# Exploring a minibinder's interface with acylphosphatase

Our target was a eukaryotic acylphosphatase.

Target sequence: MSLVSVEYKVFGRVQGVFFRKYTAQTAKALRLVGWVKNEDDGTVVGVIQGKESSVEKMKDWLSKEGSPKSSINKCEFRNEKTIREFDFDEFIVKK

Starting binder sequence: SLSGLSPEDRRLIRIQIEQIIQQTNMLIDALRGGDPLTDDETLETLEEIAKALEFIARRIRRAQ

Modelled complex:
Amino acid sequence: MSLVSVEYKVFGRVQGVFFRKYTAQTAKALRLVGWVKNEDDGTVVGVIQGKESSVEKMKDWLSKEGSPKSSINKCEFRNEKTIREFDFDEFIVKK
Amino acid sequence: SLSGLSPEDRRLIRIQIEQIIQQTNMLIDALRGGDPLTDDETLETLEEIAKALEFIARRIRRAQ
Repeated sequence: MSLVSVEYKVFGRVQGVFFRKYTAQTAKALRLVGWVKNEDDGTVVGVIQGKESSVEKMKDWLSKEGSPKSSINKCEFRNEKTIREFDFDEFIVKK
Repeated sequence: SLSGLSPEDRRLIRIQIEQIIQQTNMLIDALRGGDPLTDDETLETLEEIAKALEFIARRIRRAQ
């Protein structure tokens, strides 16, 4: 089993449209841990960690779907790496 | 005054104002029978608008 960690940044109409709520719901359904936060520059950022297959599904969701009222321009991923243990106990929404 | 804002503060305030406009339009659309919002979503939207207004006010006050 390969555990993966990746950082993400989502651009578009992604704040004020419940994006963080839907991100948390989707991540939890995929058994991912990490966090999501709104940035002052209008983007949504965070970290996801979990099984490689689940991380790939989440990357697709963050890039293509998002919350119902969102409009995603692009999603950037950084520092993708294999990890031996989780850095977080759960998936949280940061305020 | 607005003319006293730093370039970065101008940029951030513009982003916040654009989001307030978007969220206000979303509320109006729901009231007109468009895409509905739950009670929780409505309250969250109002809270985010309030936070954005406070962010803007704080930066304008510092730039006087």

However plausible they seem, the structures and binding effects here were all computed, and none was measured.

## The binder's two helices

The first mutant made two substitutions in the binder, Q16K and K51D. Gln16, on helix 1, only grazed the target's Asp40, and Lys51, on helix 2, had no lasting contact. The result was a better predicted binder and became the parent sequence, the base for further changes. Yet Lys16 still only grazed Asp40, and Asp51 found no partner. A positive charge near an aspartate may have helped, but the contacts did not explain the gain, and neither substitution was tested alone.

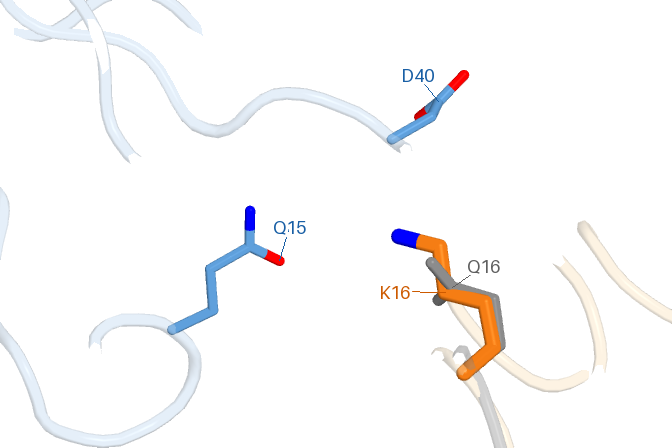
Q16K, with the old side chain in gray, the new one in orange, and the target's Gln15 and Asp40 in blue. In every panel, a dashed line is a polar contact in that particular model; the text counts only contacts that most of the models share.

Next came I15A and Q22R, both on helix 1. Ile15 had rested against the target's Asp41, while Gln22 lay against target Arg13 and hydrogen-bonded to the backbone of target Gln15. The pair was predicted to be strongly deleterious. Ala15 no longer reached the target, the hydrogen bond disappeared, and binder Leu12 left target Asp40. Arg22 stayed beside Arg13, so repulsion between positive charges probably added to the lost packing.

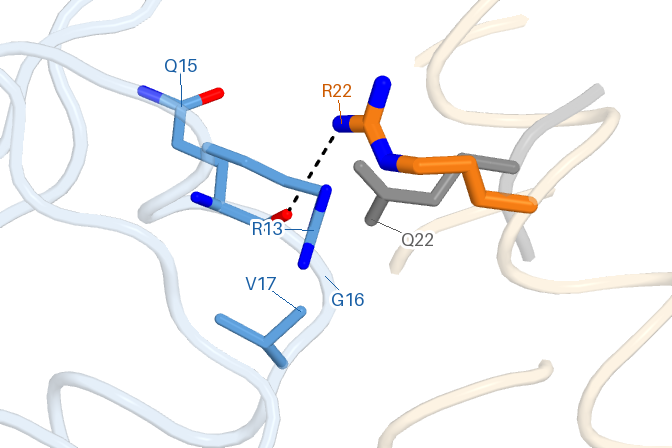
Q22R beside the target's Arg13, Gln15, Gly16 and Val17.

Then we had a single substitution, Q19L, where a helix 1 glutamine leaned on the target's Gln15. It was predicted to be beneficial and joined the parent sequence. Leu19 kept that contact, and binder Lys16 now formed a salt bridge with target Asp40. Leucine may have fitted the nonpolar stem of Gln15 better, settling the helix so that the charges could pair.

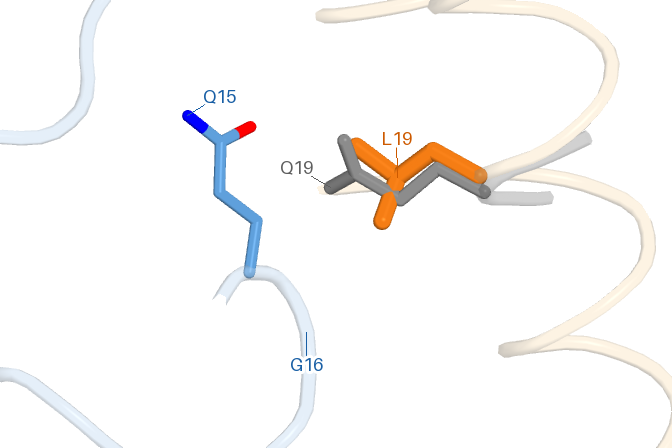
Q19L with the target's Gln15 and Gly16.

Another mutant combined L31A on helix 1 with D39P and E48N on helix 2. Leu31 and Asp39 had no regular partner on the target, whereas Glu48 formed a salt bridge with its Arg20. This was a better predicted binder, and all three substitutions were carried forward. Asn48 gave up the bridge and merely brushed target Gly16, while Ala31 and Pro39 stayed out of the interface, so the contacts offered no explanation. Proline can suit the start of a helix, but we could not credit any one change.

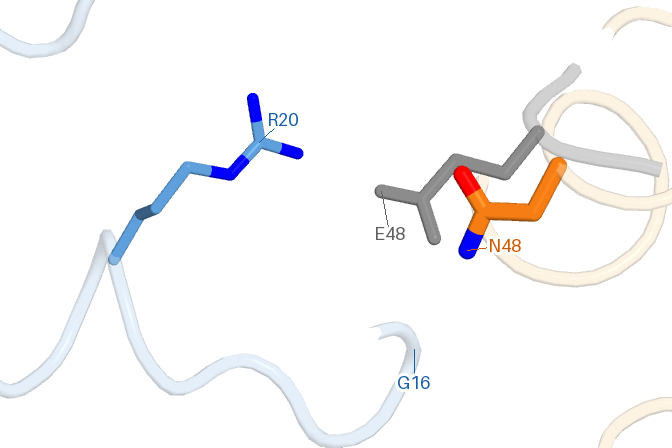
E48N near the target's Gly16 and Arg20.

## Around the target's Gln15 and Gly16

K16H, Q23L and I28V all fell on helix 1. Lys16 had made the salt bridge to target Asp40, Gln23 sat against target Gly16, and Ile28 lay outside the interface. The mutant was a poorer predicted binder and was dropped. His16 still touched Asp40, Leu23 still touched Gly16, and Val28 remained uninvolved. The bridge was gone, a plausible cause of the decline, since histidine is mostly uncharged at neutral pH.

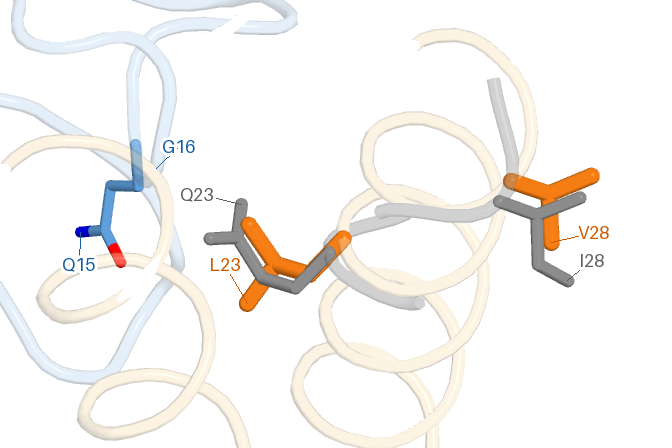
Q23L and I28V, shown with the target's Gln15 and Gly16.

What about K16Y, L19Q and E44L? These replaced the lysine paired with target Asp40, the leucine on target Gln15, and a helix 2 glutamate lying against target Phe18. Together they were predicted to be severely deleterious. The binder could not be placed reliably, leaving no new contacts to read. Removing both the charge at 16 and the leucine at 19 may have unsettled helix 1, though E44L could also have contributed.

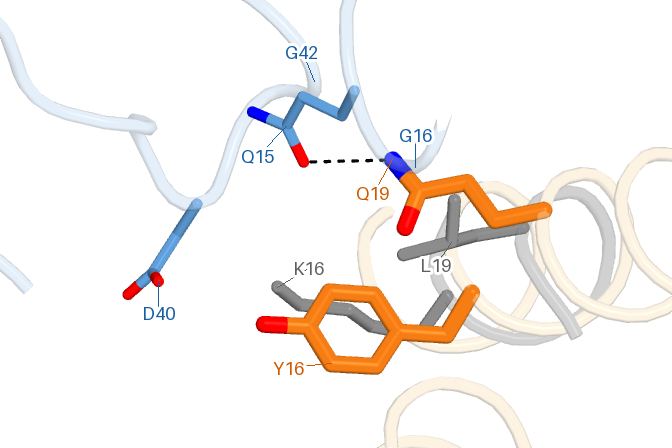
L19Q and K16Y with the target's Gln15, Gly16, Asp40 and Gly42.

In the mutant carrying L19F, Q23R and P39D, the outgoing Leu19 and Gln23 had covered the target's Gln15 and Gly16, while Pro39 had no persistent contact. It was a far poorer predicted binder than the parent sequence. Its position on the target was uncertain, so I could only suspect that two larger side chains crowded this target loop.

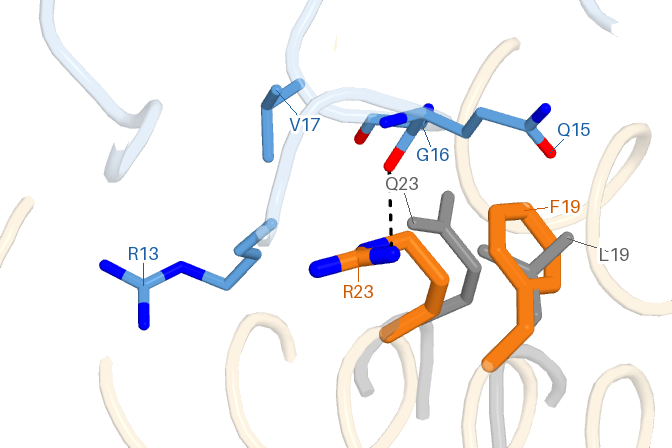
Q23R and L19F with the target's Arg13, Gln15, Gly16 and Val17.

I28R came alone, changing a helix 1 isoleucine that made no sustained contact with the target. It was predicted to be about neutral, and the parent sequence kept Ile28. Arg28 found no partner either, which probably explains why such different chemistry mattered so little.

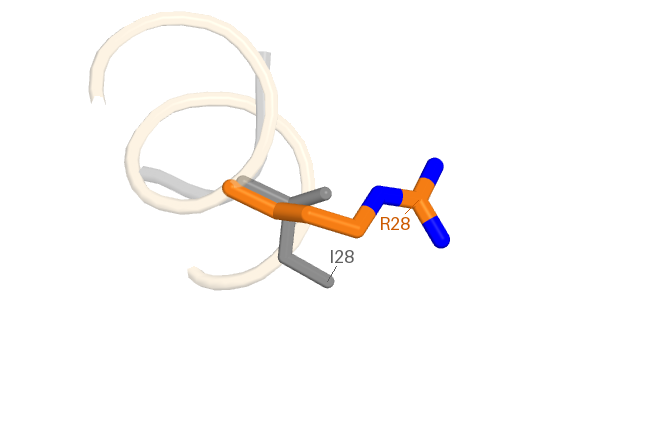
I28R, with no target residue near enough to be drawn.

## From the target's Asp40 across to Lys69

We stayed on helix 1 for L12R, I15Y and Q23D. Leu12, Ile15 and Gln23 had touched the target's Asp40, Asp41 and Gly16, respectively. This combination was predicted to be highly deleterious, and no dependable bound arrangement emerged. Arginine near an aspartate might sound attractive, but the larger residues may not have fitted, or Asp23 may have been costly to bury against the target's backbone.

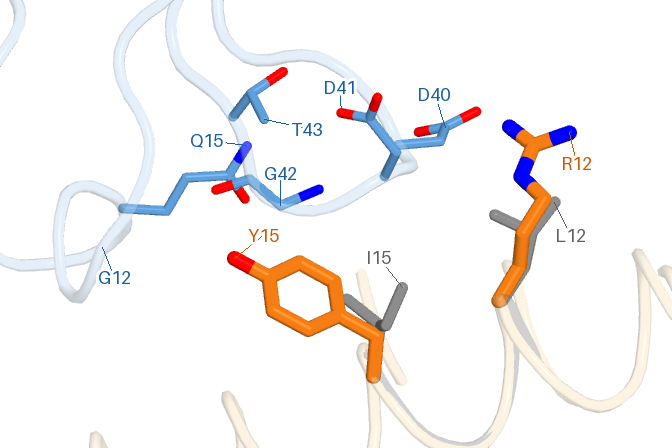
I15Y and L12R, laid onto the parent sequence's pose, near target residues including Asp40 and Asp41.

L19G and Q23M arrived with D35E, in the binder's loop. Leu19 and Gln23 had rested on the target's Gln15 and Gly16, and Asp35 formed a salt bridge with its Lys69. The mutant was a much poorer predicted binder. Met23 and Glu35 preserved the old contacts, and binder Met26 even reached Lys69. However, Gly19 lost touch with the target, and binder Lys16 no longer packed against target Asp40. Glycine was the likeliest culprit, since it offers no side chain and tends to destabilize helices.

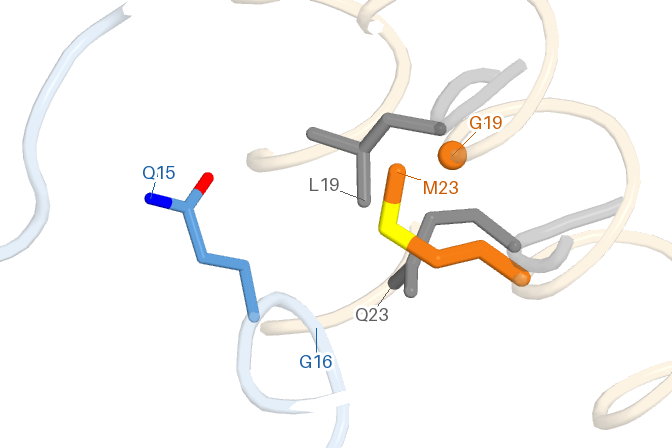
Q23M and L19G with the target's Gln15 and Gly16.

The next set was L12H, L19Q and M26Y, at helix 1 positions that had touched the target's Asp40, Gln15 and Phe18, respectively. It was predicted to be strongly deleterious, despite several new interactions. His12 stayed on Asp40, Gln19 hydrogen-bonded to Gln15, and Tyr26 traded Phe18 for the target's Val17 and Lys69. Binder Arg59 took over the Asp40 salt bridge as Lys16 lost its hold. Apparently these gains could not replace the earlier nonpolar packing and lysine contact.

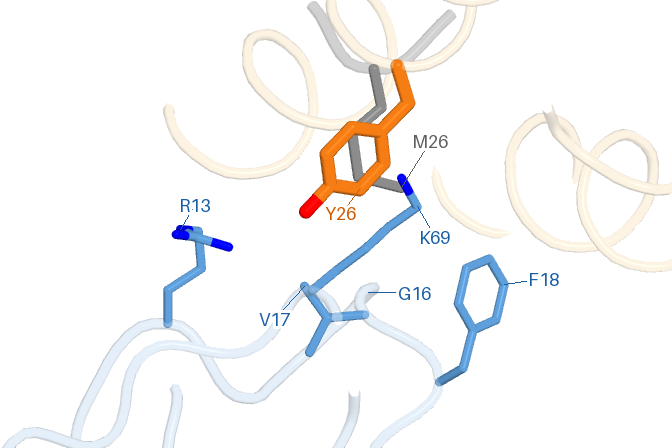
M26Y among target residues including Val17, Phe18 and Lys69.

I15V, Q22M and E44Y spanned both helices. Ile15 had contacted target Asp41, Gln22 engaged target Arg13 and the Gln15 backbone, and Glu44 lay on target Phe18. The outcome was a far poorer predicted binder. Val15 and Tyr44 kept their partners, and Tyr44 added a hydrogen bond to target Arg20. Met22 spread across the target's Arg13, Gly16 and Val17, and binder Met26 reached target Lys69. But the backbone hydrogen bond vanished, as it had with Q22R, and binder Lys16 lost its packing on target Asp40. Those losses may have outweighed the extra contact.

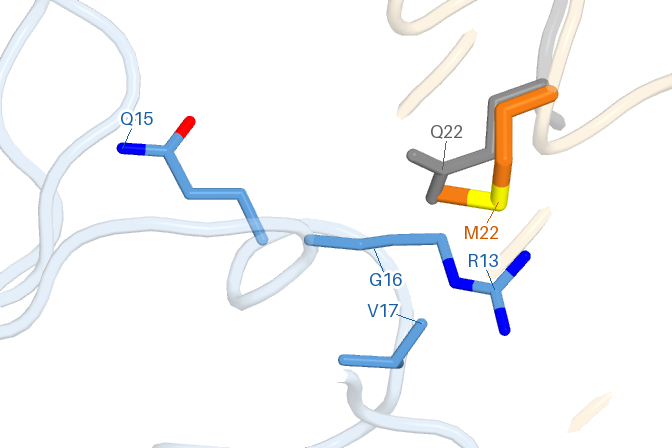
Q22M with the target's Arg13, Gln15, Gly16 and Val17.

With L12F, K16I and L37I, we returned to Leu12 and Lys16, both on target Asp40, while Leu37 in the binder's loop had touched target Phe18 and Lys69. These substitutions were predicted to be highly deleterious. The modelled complex was too uncertain to interpret, although surrounding an aspartate with nonpolar groups while removing its charged partner would be expected to hurt.

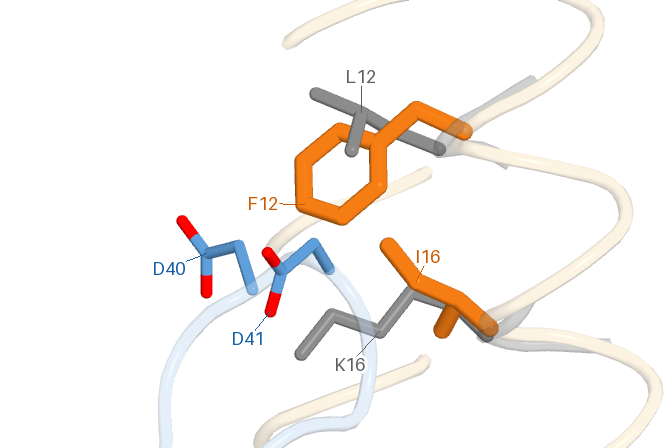
L12F and K16I, laid onto the parent sequence's pose, beside the target's Asp40 and Asp41.

## The target's Asp40 and Gln15

Another mutant brought together K16N, P36A and F55L. Lys16 and helix 2's Phe55 had both contacted target Asp40, and the binder's loop residue Pro36 just skimmed target Lys69. It was a much poorer predicted binder than the parent sequence. Asn16 exchanged the salt bridge for a hydrogen bond to the Asp40 backbone, Leu55 stayed on Asp40, Ala36 lost contact, and binder Leu12 picked up target Asp41. The missing charge was again a suspect, though losing the aromatic ring could also have mattered.

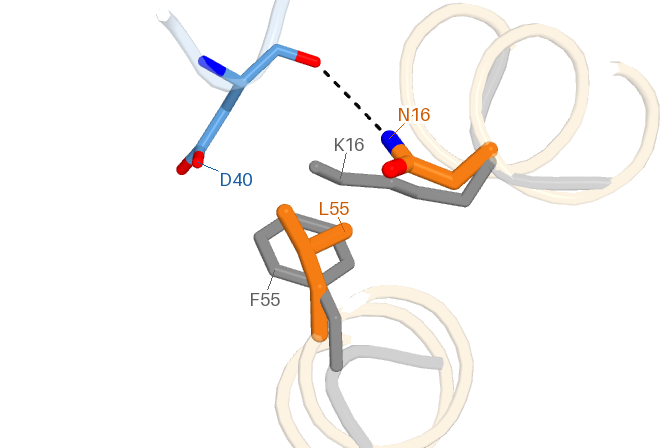
K16N and F55L around the target's Asp40.

L12I, Q23Y and E44D changed residues that had rested on the target's Asp40, Gly16 and Phe18, respectively. The trio was predicted to be severely deleterious, and the binder had no trustworthy placement. Tyrosine may have been too bulky against Gly16, but without contacts we could not clear the two milder substitutions.

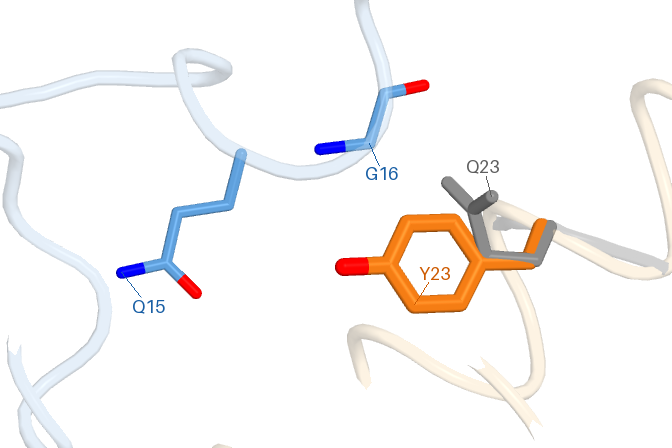
Q23Y near the target's Gln15 and Gly16.

L19I swapped the leucine lying against target Gln15 for its isomer. This mutant was a poorer predicted binder, so Leu19 stayed. Ile19 only brushed Gln15, and binder Lys16 lost its packing against target Asp40. Isoleucine branches closer to the backbone, which suggested that shape mattered here as well as hydrophobicity.

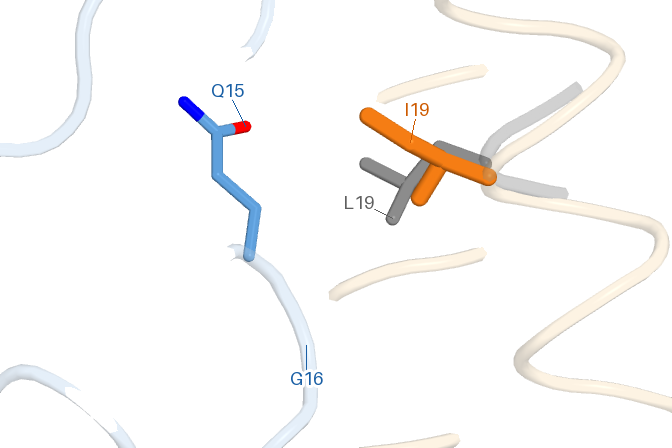
L19I with the target's Gln15 and Gly16.

## The whole interface

The best design overall was the fourth mutant, carrying Q16K, Q19L, L31A, D39P, E48N and K51D. It was a far better predicted binder than the starting design, with a confidently modelled interface.

Final binder sequence: SLSGLSPEDRRLIRIKIELIIQQTNMLIDAARGGDPLTPDETLETLENIADALEFIARRIRRAQ

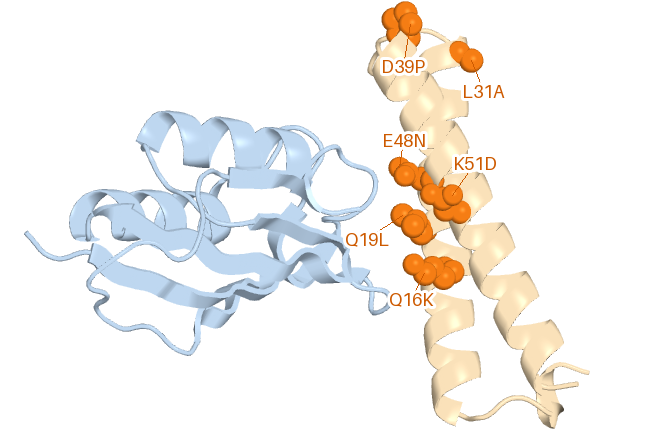
The final complex, with the target in pale blue, the binder in pale orange, and side chains that differ from the start as orange spheres.

So what did this target want? On binder helix 1, the predictions favored leucine at 19 against target Gln15, the clearest lesson because single substitutions tested it. Evidence from combined substitutions also favored a positive lysine at 16 for target Asp40, and a hydrogen-bonding glutamine at 22 for the target's Gln15 backbone.

The supporting contacts were never tested singly. Nonpolar binder residues Leu12 and Phe55 met target Asp40, Ile15 met target Asp41, and neutral, polar Gln23 covered target Gly16. The binder's Met26, Leu37, Glu41 and Glu44 surrounded target Phe18, while its Asp35 paired with target Lys69.

The predictions argued against isoleucine or glutamine at binder position 19 and, less directly, against glycine there, losing the charge at 16, placing a positive residue beside target Arg13, or adding bulky side chains along the contact face of helix 1.